Engineer: The target is DNA-directed RNA polymerase subunit Rpo4 from a Thermoprotei archaeon.

Target sequence: MSLKILEVKELTLPEVRKLLEERGKTGELNRMQRITLDYLSKFSKLDADHAVKLKEELIEKHGISMFAAVQIVNILPKTVEELRTILAKEGKVFTEEDLKAILDTISKYASSSAKEEEQQ

Starting minibinder: QSLAEEAFELAEDIIEDFVESFGVEYKEEVKELLEDYLDDFKSDYEDGDESDEDFLDDFEIGIAVFFIRFLQNAGEGAYLYRFER

Predicted starting complex, target first:
Amino acid sequence: MSLKILEVKELTLPEVRKLLEERGKTGELNRMQRITLDYLSKFSKLDADHAVKLKEELIEKHGISMFAAVQIVNILPKTVEELRTILAKEGKVFTEEDLKAILDTISKYASSSAKEEEQQ
Amino acid sequence: QSLAEEAFELAEDIIEDFVESFGVEYKEEVKELLEDYLDDFKSDYEDGDESDEDFLDDFEIGIAVFFIRFLQNAGEGAYLYRFER
């Protein structure tokens, strides 16, 4: 038997949290999966659906690489300085106006996710 | 060669390639961490309590978890590798 890789996806932490939650519905999580789910439950700020949408918008509308988009989703920077730090290795120059537009996009999804958490 | 042994070899290749892409050699410390981590998955499968499908599902998630637990720098994500069934 020979295993073959079909695809590779770069996931945000909320997306991994969802994978672990879904796996826990169909069977028992092993020790490390349980420890990691506990960790992600404490530190993941966005639900998976909003994380995917934010990641996609960062890439498609703001021209950010997948790698940096995932970092932005995981960190949810609130200031231009934080955002510049994450984007420091991008090959593209971002103006202050670009960075503010990115922060507005981040705030949109972070706000929407907070409202859904309160309803639960 | 069992499914678990094939999966472990592939996981080692994945992690080695990832670590070396940052210009760092695949060090024995990372290899030991990976082997210790993967042993938990192997025990469940070898005890016969887990189907091949469930093993592969857990293993795919397990690789993503390894990235989070052992390889992540601040804010970096995880990589999910989907295997052919």
């Amino acid at each position: 038997m020979s295993l073959k890789i079909l695809e590779v996806k770069e996931l945000t932490l909320p997306e991994v949290r969802k994978l672990l939650e879904e796996r826990g519905k169909t069977g028992e999580l092993n020790r490390m999966q349980r420890i990691t789910l506990d960790y992600l439950s404490k530190f993941s700020k966005l639900d998976a659906d909003h994380a995917v949408k934010l990641k996609e918008e960062l890439i498609e509308k703001h021209g950010i690489s997948m790698f940096a988009a995932v970092q932005i989703v995981n960190i949810l920077p609130k200031t231009v300085e934080e955002l510049r730090t994450i984007l420091a290795k991008e090959g593209k120059v971002f103006t202050e106006e670009d960075l503010k537009a990115i922060l507005d996009t981040i705030s949109k999804y972070a706000s929407s996710s907070a409202k859904e958490e309160e309803q639960q | 060669q069992s499914l678990a042994e094939e999966a472990f070899e592939l996981a080692e290749d994945i992690i080695e390639d990832f670590v070396e892409s940052f210009g760092v050699e695949y060090k024995e410390e990372v290899k030991e961490l990976l082997e210790d981590y993967l042993d938990d998955f192997k025990s469940d499968y070898e005890d016969g309590d887990e189907s091949d499908e469930d093993f592969l599902d857990d293993f795919e998630i397990g690789i993503a978890v390894f990235f989070i637990r052992f390889l992540q720098n601040a804010g970096e994500g995880a990589y999910l590798y989907r295997f052919e069934r």

Analyst: All structures and binding changes here are computed predictions, not experimental observations.

Engineer: What does R82M/F83W/E84Q do at the end of the binder's strand?

Analyst: It is predicted to impair binding severely. In the starting design, binder Arg82 pairs backbone to backbone with target Leu6 and Glu7, binder Glu84 does so with target Lys4, and binder Phe83 rests against target Ile5. The variant cannot be placed reliably on the target, so contacts cannot explain the loss. The start remains the working design.

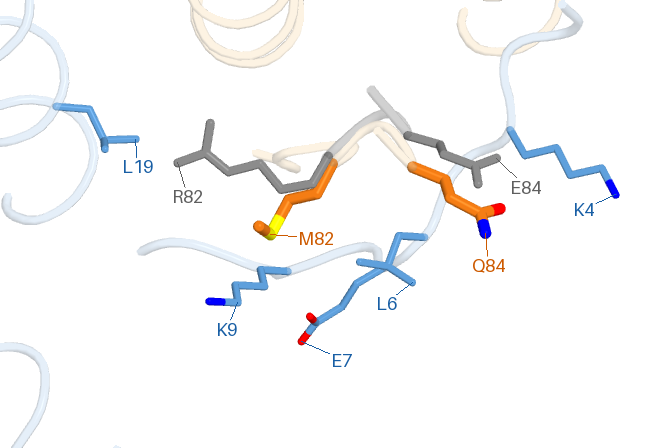
R82M/E84Q near target Lys4, Leu6 and Glu7, with old side chains gray, new ones orange and target residues blue. Each close-up shows one of several predicted models, with close polar atoms joined by dashes; the discussion ignores those that don't recur across predictions.

Engineer: How about A78L/F83Y, at opposite ends of that strand?

Analyst: Predicted binding is much weaker. Binder Ala78 originally makes a backbone hydrogen bond with target Leu11. Leucine adds bulk there, while tyrosine adds a hydroxyl to the ring that meets target Ile5. With no dependable structure, neither can be singled out.

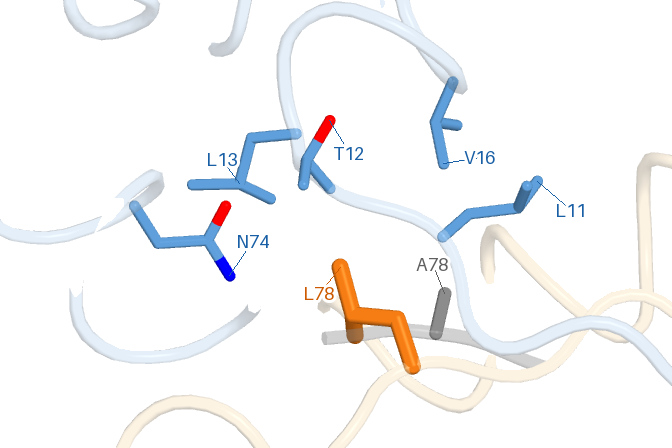
A78L beside target Leu11, Leu13 and Val16.

Engineer: And E76L/A78N, where a loop leads into the strand?

Analyst: It comes out far behind in the prediction. Binder Glu76 originally lies against target Phe67, and its backbone bonds to target Asn74. The substitutions remove its charge and make binder position 78 polar near hydrophobic target residues. Either might be costly, but the variant's placement is too uncertain to tell.

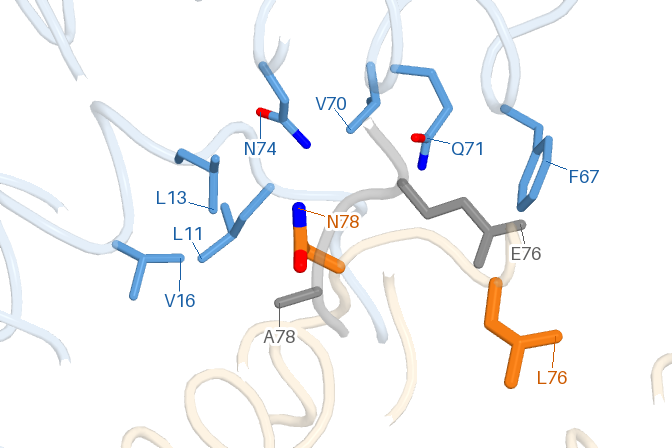
E76L/A78N with target Leu11, Leu13, Phe67 and Asn74.

Engineer: What happens with E6D/F83H, in the first helix and the strand?

Analyst: This is a much poorer predicted binder. Binder Asp6 still touches target Leu3 but lacks the longer glutamate's hydrogen bond to its backbone. Binder His83 meets target Leu3 instead of Ile5, and binder Ala74 loses its bond to target Gln71. Shorter reach and reduced hydrophobic cover may both contribute.

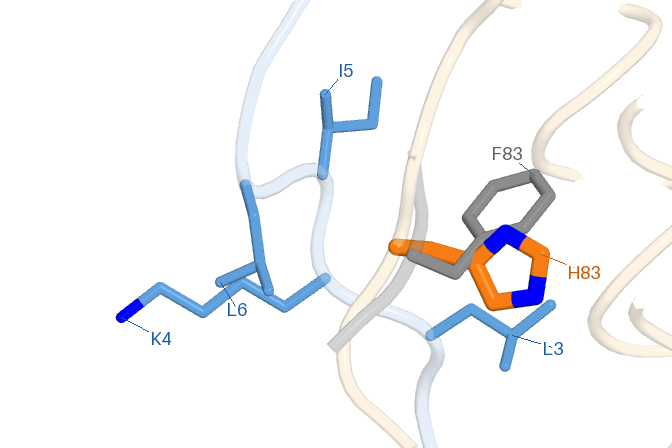
F83H beside target Leu3 and Ile5.

Engineer: E6W/D44S/R69K changes each of the three helices. How does it fare?

Analyst: Predicted binding is weaker. Binder Trp6 trades target Leu3 for Met1 and Ser2, perhaps a less stable hold at the chain's tip. Binder Lys69 loses the arginine's contacts with target Met32 and Thr36. Binder Asp44 only grazes target Asn30, so losing that contact with serine probably matters less.

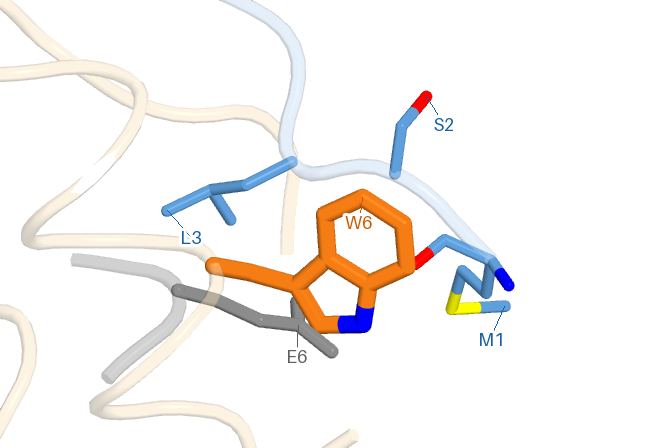
E6W with target Met1, Ser2 and Leu3.

Engineer: What about A78I/F83L in the strand?

Analyst: It is predicted to improve binding and becomes the working design. Binder Ile78 keeps the backbone bond to target Leu11 and adds contact with target Leu13. Binder Leu83 covers target Leu3 as well as Ile5. The added hydrophobic packing plausibly outweighs the hydrogen bonds that the binder's loop loses to target Gln71 and Asn74, though the two substitutions cannot be credited separately.

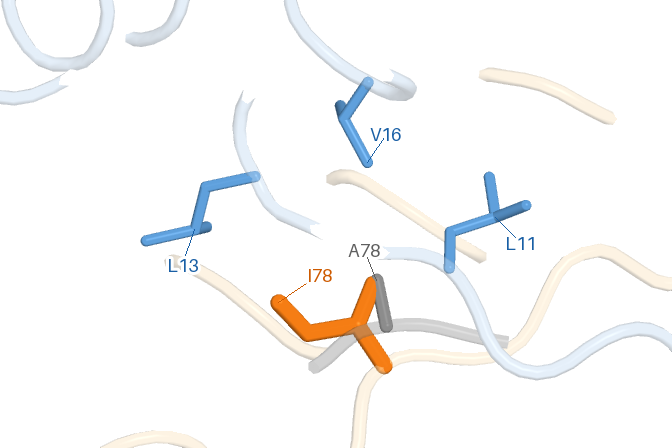
A78I beside target Leu11, Leu13 and Val16.

Engineer: From there, what does E50D/L56N/L83I do across a loop, the third helix and the strand?

Analyst: The variant falls far behind in the prediction. Binder Asp50 loses the glutamate's salt bridge to target Arg23, and polar binder Asn56 gives up packing against target Leu3. Binder Ile83 only brushes target Leu3 through Leu6. Isoleucine branches closer to the backbone than leucine, so shape may matter here as well as hydrophobicity.

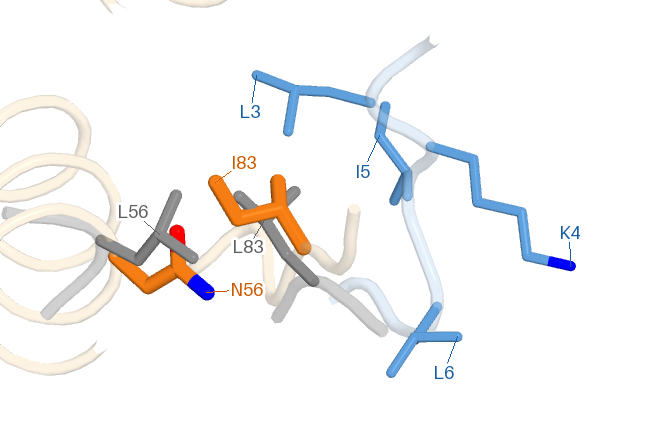
L56N/L83I near target Leu3, Lys4 and Ile5.

Engineer: And V65K/L80V, in the third helix and mid-strand?

Analyst: Predicted binding is far weaker. In the working design, binder Val65 touches target Thr36, and binder Leu80 sits against target Leu11 and Leu19. Lysine could bury a charge and valine could leave a gap, but no reliable complex emerges to support either idea.

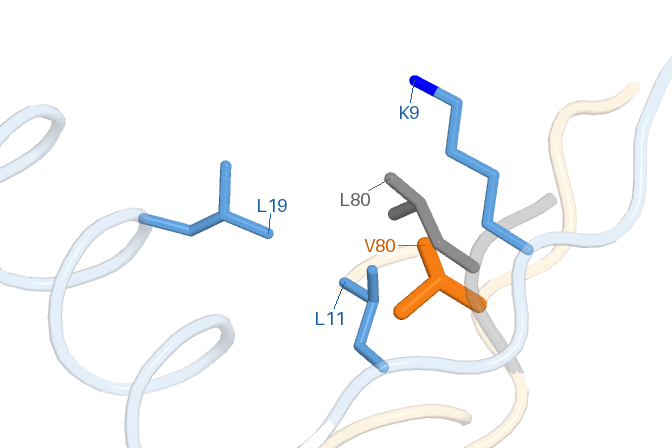
L80V with target Lys9, Leu11 and Leu19.

Engineer: How does D58S/Y81H/L83F do, in the same helix and strand?

Analyst: It is predicted to impair binding greatly. Binder Ser58 still hydrogen-bonds to target Gln33 but loses the salt bridge to target Arg23, which binder Asp54 picks up. Binder His81 retains the tyrosine's contact with target Val8 but not Ile5. Binder Phe83 touches the same residues as leucine, so the visible losses lie at the other two positions, although that does not clear phenylalanine.

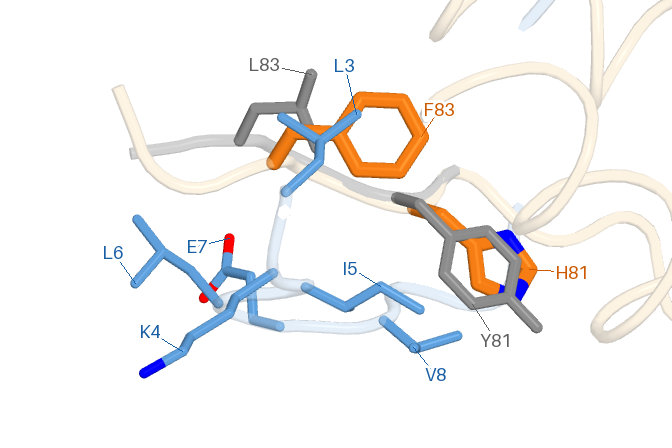
Y81H/L83F beside target Leu3, Ile5 and Val8.

Engineer: What of L10E/R69H/L80R, spanning two helices and the strand?

Analyst: That makes a far poorer predicted binder, with no trustworthy placement. Binder Leu10 normally meets target Ile5, binder Arg69 meets target Met32, and binder Leu80 meets target Leu11 and Leu19. Putting charges into two hydrophobic contacts is a plausible cause, though the histidine may contribute.

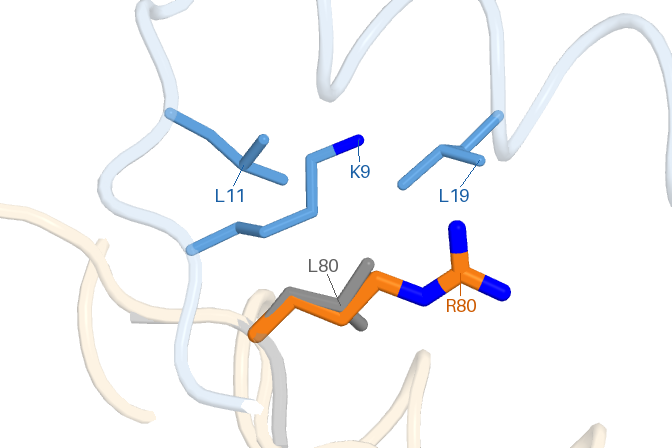
L80R near target Lys9, Leu11 and Leu19.

Engineer: What does I68V/L80F/E84K do, in the third helix, strand and tail?

Analyst: It comes out ahead in the prediction, and all three substitutions join the working design. Binder Phe80 keeps the backbone bond to target Lys9 and the contacts with target Leu11 and Leu19, perhaps filling that space more fully. Binder Val68 keeps target Thr36 but trades Leu13 and Val16 for Tyr39, while binder Ile78 gains target Val16. Binder Lys84 stays paired with target Lys4 but leaves Leu6. The binder's loop regains bonds to target Gln71 and Asn74, while binder Glu50 loses its salt bridge. No substitution's share is isolated.

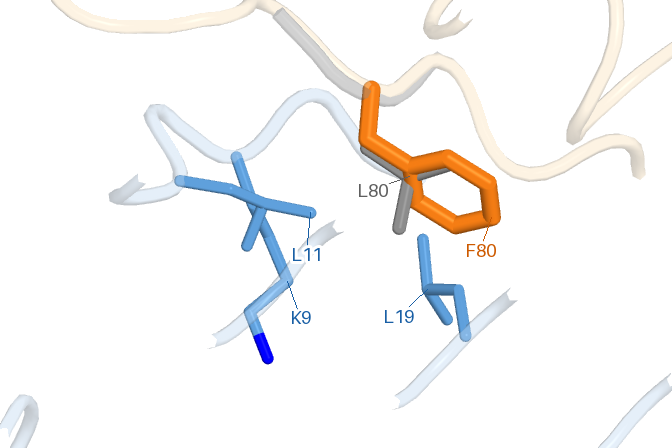
L80F with target Lys9, Leu11 and Leu19.

Engineer: And D47E/L71Y, in the second and third helices?

Analyst: It is predicted to impair binding. Binder position 47 has no lasting target contact either way. Unlike the leucine, binder Tyr71 reaches target Leu13 and hydrogen-bonds to target Gln71. However, binder Ala74 and Gly75 lose their bonds to target Gln71 and Asn74, and binder Glu76 leaves target Phe67. The ring may gain its contacts by displacing the loop.

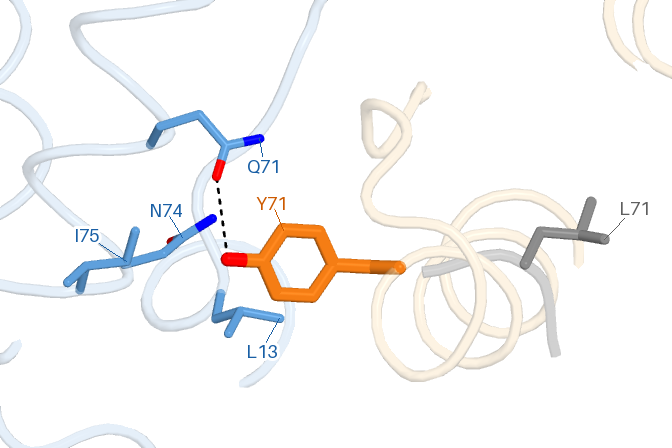
L71Y near target Leu13, Gln71 and Asn74, with the old binder overlaid on the new pose.

Engineer: What happens with three neighbouring strand substitutions, F80V/Y81M/R82Y?

Analyst: Predicted binding is much weaker. Binder Val80 no longer reaches target Leu19, binder Met81 loses target Val8, and binder Tyr82 cannot make the arginine's salt bridge to target Glu7. Backbone pairing at binder positions 80 and 82 survives, which suggests that it needs side-chain support. The loop again loses hydrogen bonds as well.

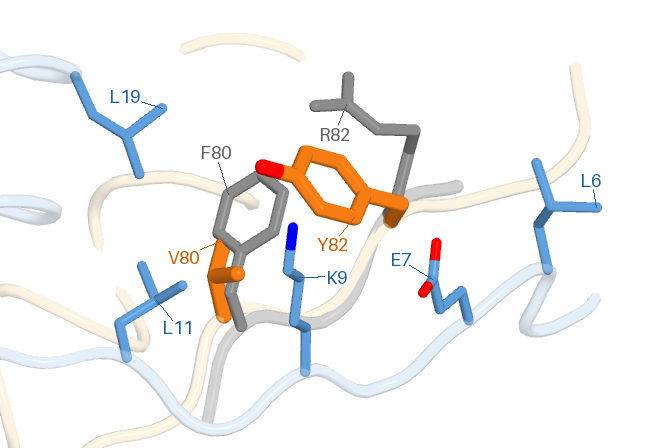
F80V/R82Y beside target Glu7, Lys9, Leu11 and Leu19.

Engineer: How about L3I/L10Y/R69F, in the first and third helices?

Analyst: It lands far behind in the prediction. In the working design, binder Leu3 and Leu10 touch target Leu3 and Ile5 respectively, and binder Arg69 lies against target Met32. Rigid rings may fit poorly where more flexible chains sit, but the modelled arrangement is too uncertain to show a cause.

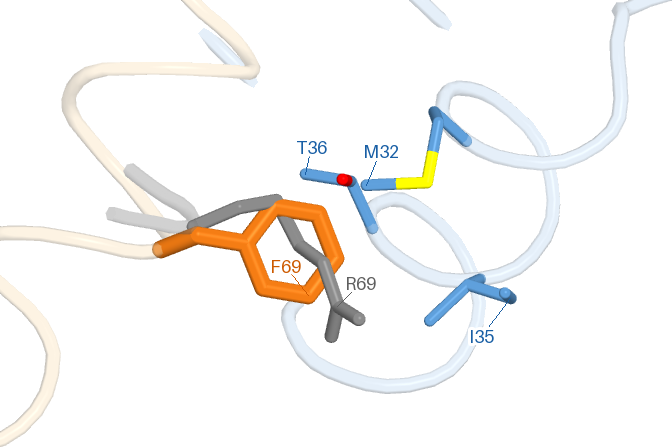
R69F with target Met32, Ile35 and Thr36.

Engineer: What does V65I/Q72R do, in the third helix and the following loop?

Analyst: Predicted binding is essentially unchanged, so the working design stays. Binder Ile65 keeps target Thr36 and adds Gln33. Binder Arg72 settles against target Leu13, which glutamine only skims, and hydrogen-bonds to target Tyr39. These gains may be offset by the lost backbone bonds of binder Ala74 and Gly75.

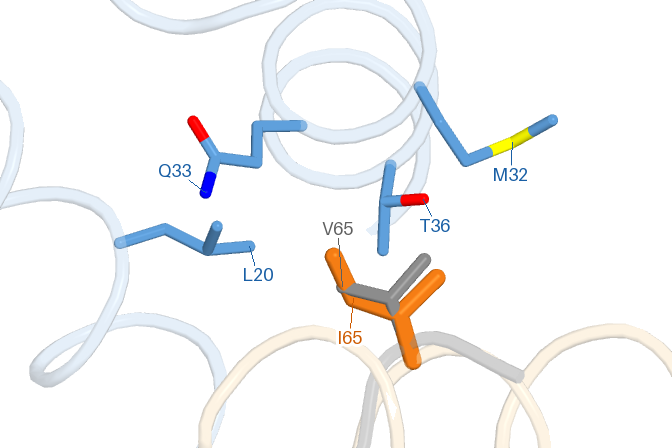
V65I beside target Gln33 and Thr36.

Engineer: And I61V/L83R, in the third helix and the strand?

Analyst: This variant is a much poorer predicted binder. Binder Ile61 normally packs against target Leu20 and Arg23, and binder Leu83 against target Leu3 and Ile5. Valine shortens one side chain and arginine brings charge to a hydrophobic patch. Both could hurt, but there is no credible structure to distinguish them.

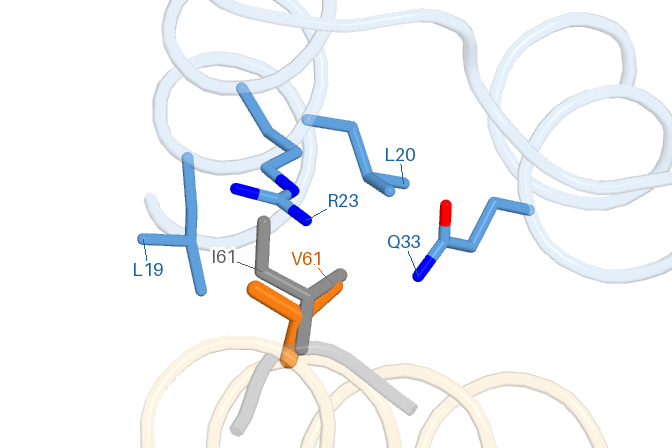
I61V near target Leu20 and Arg23.

Engineer: Which design is best overall?

Analyst: The working design carrying I68V/A78I/L80F/F83L/E84K. Its predicted binding is far stronger than the starting design's, and its interface is modelled with confidence.

Final sequence: QSLAEEAFELAEDIIEDFVESFGVEYKEEVKELLEDYLDDFKSDYEDGDESDEDFLDDFEIGIAVFFVRFLQNAGEGIYFYRLKR

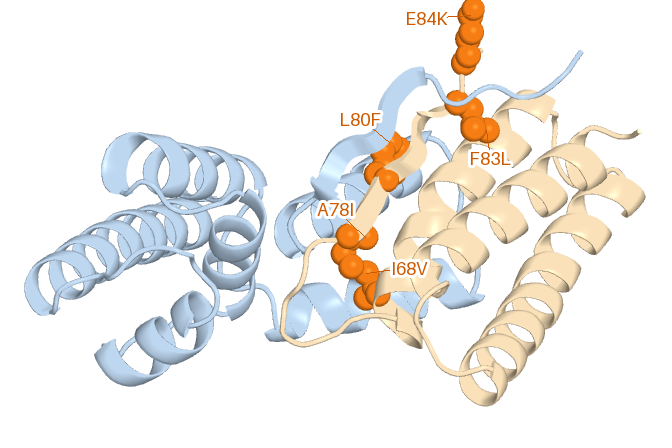
The whole final complex, with the target pale blue, the binder pale orange and the side chains of I68V/A78I/L80F/F83L/E84K as orange spheres.

Engineer: What does this target want from a binder?

Analyst: The predictions favor a strand that pairs with the target backbone between Lys4 and Leu11 and covers the hydrophobic residues nearby. Binder Ile78 meets target Leu13 and Val16, binder Phe80 meets target Leu11 and Leu19, binder Tyr81 meets target Ile5 and Val8, and binder Leu83 meets target Leu3 and Ile5. Binder Arg82 supplies a positive partner for target Glu7.

On the helices, they favor leucines against target Leu3 and Ile5, binder Glu6 reaching the backbone of target Leu3, and acidic residues near target Arg23. Aliphatic side chains at binder positions 61, 65 and 68 cover target Leu20, Thr36 and Tyr39, with binder Arg69 against target Met32.

Because the substitutions come in groups, preferences at single positions are inferences. The predictions argue against charged or polar replacements at the hydrophobic contacts, valine at binder position 80, and added bulk that unsettles the loop. Shape also appears to count: isoleucine at binder position 78 and leucine at 83 belong to the best predicted binder, while variants with leucine at 78 or isoleucine at 83 fall far behind.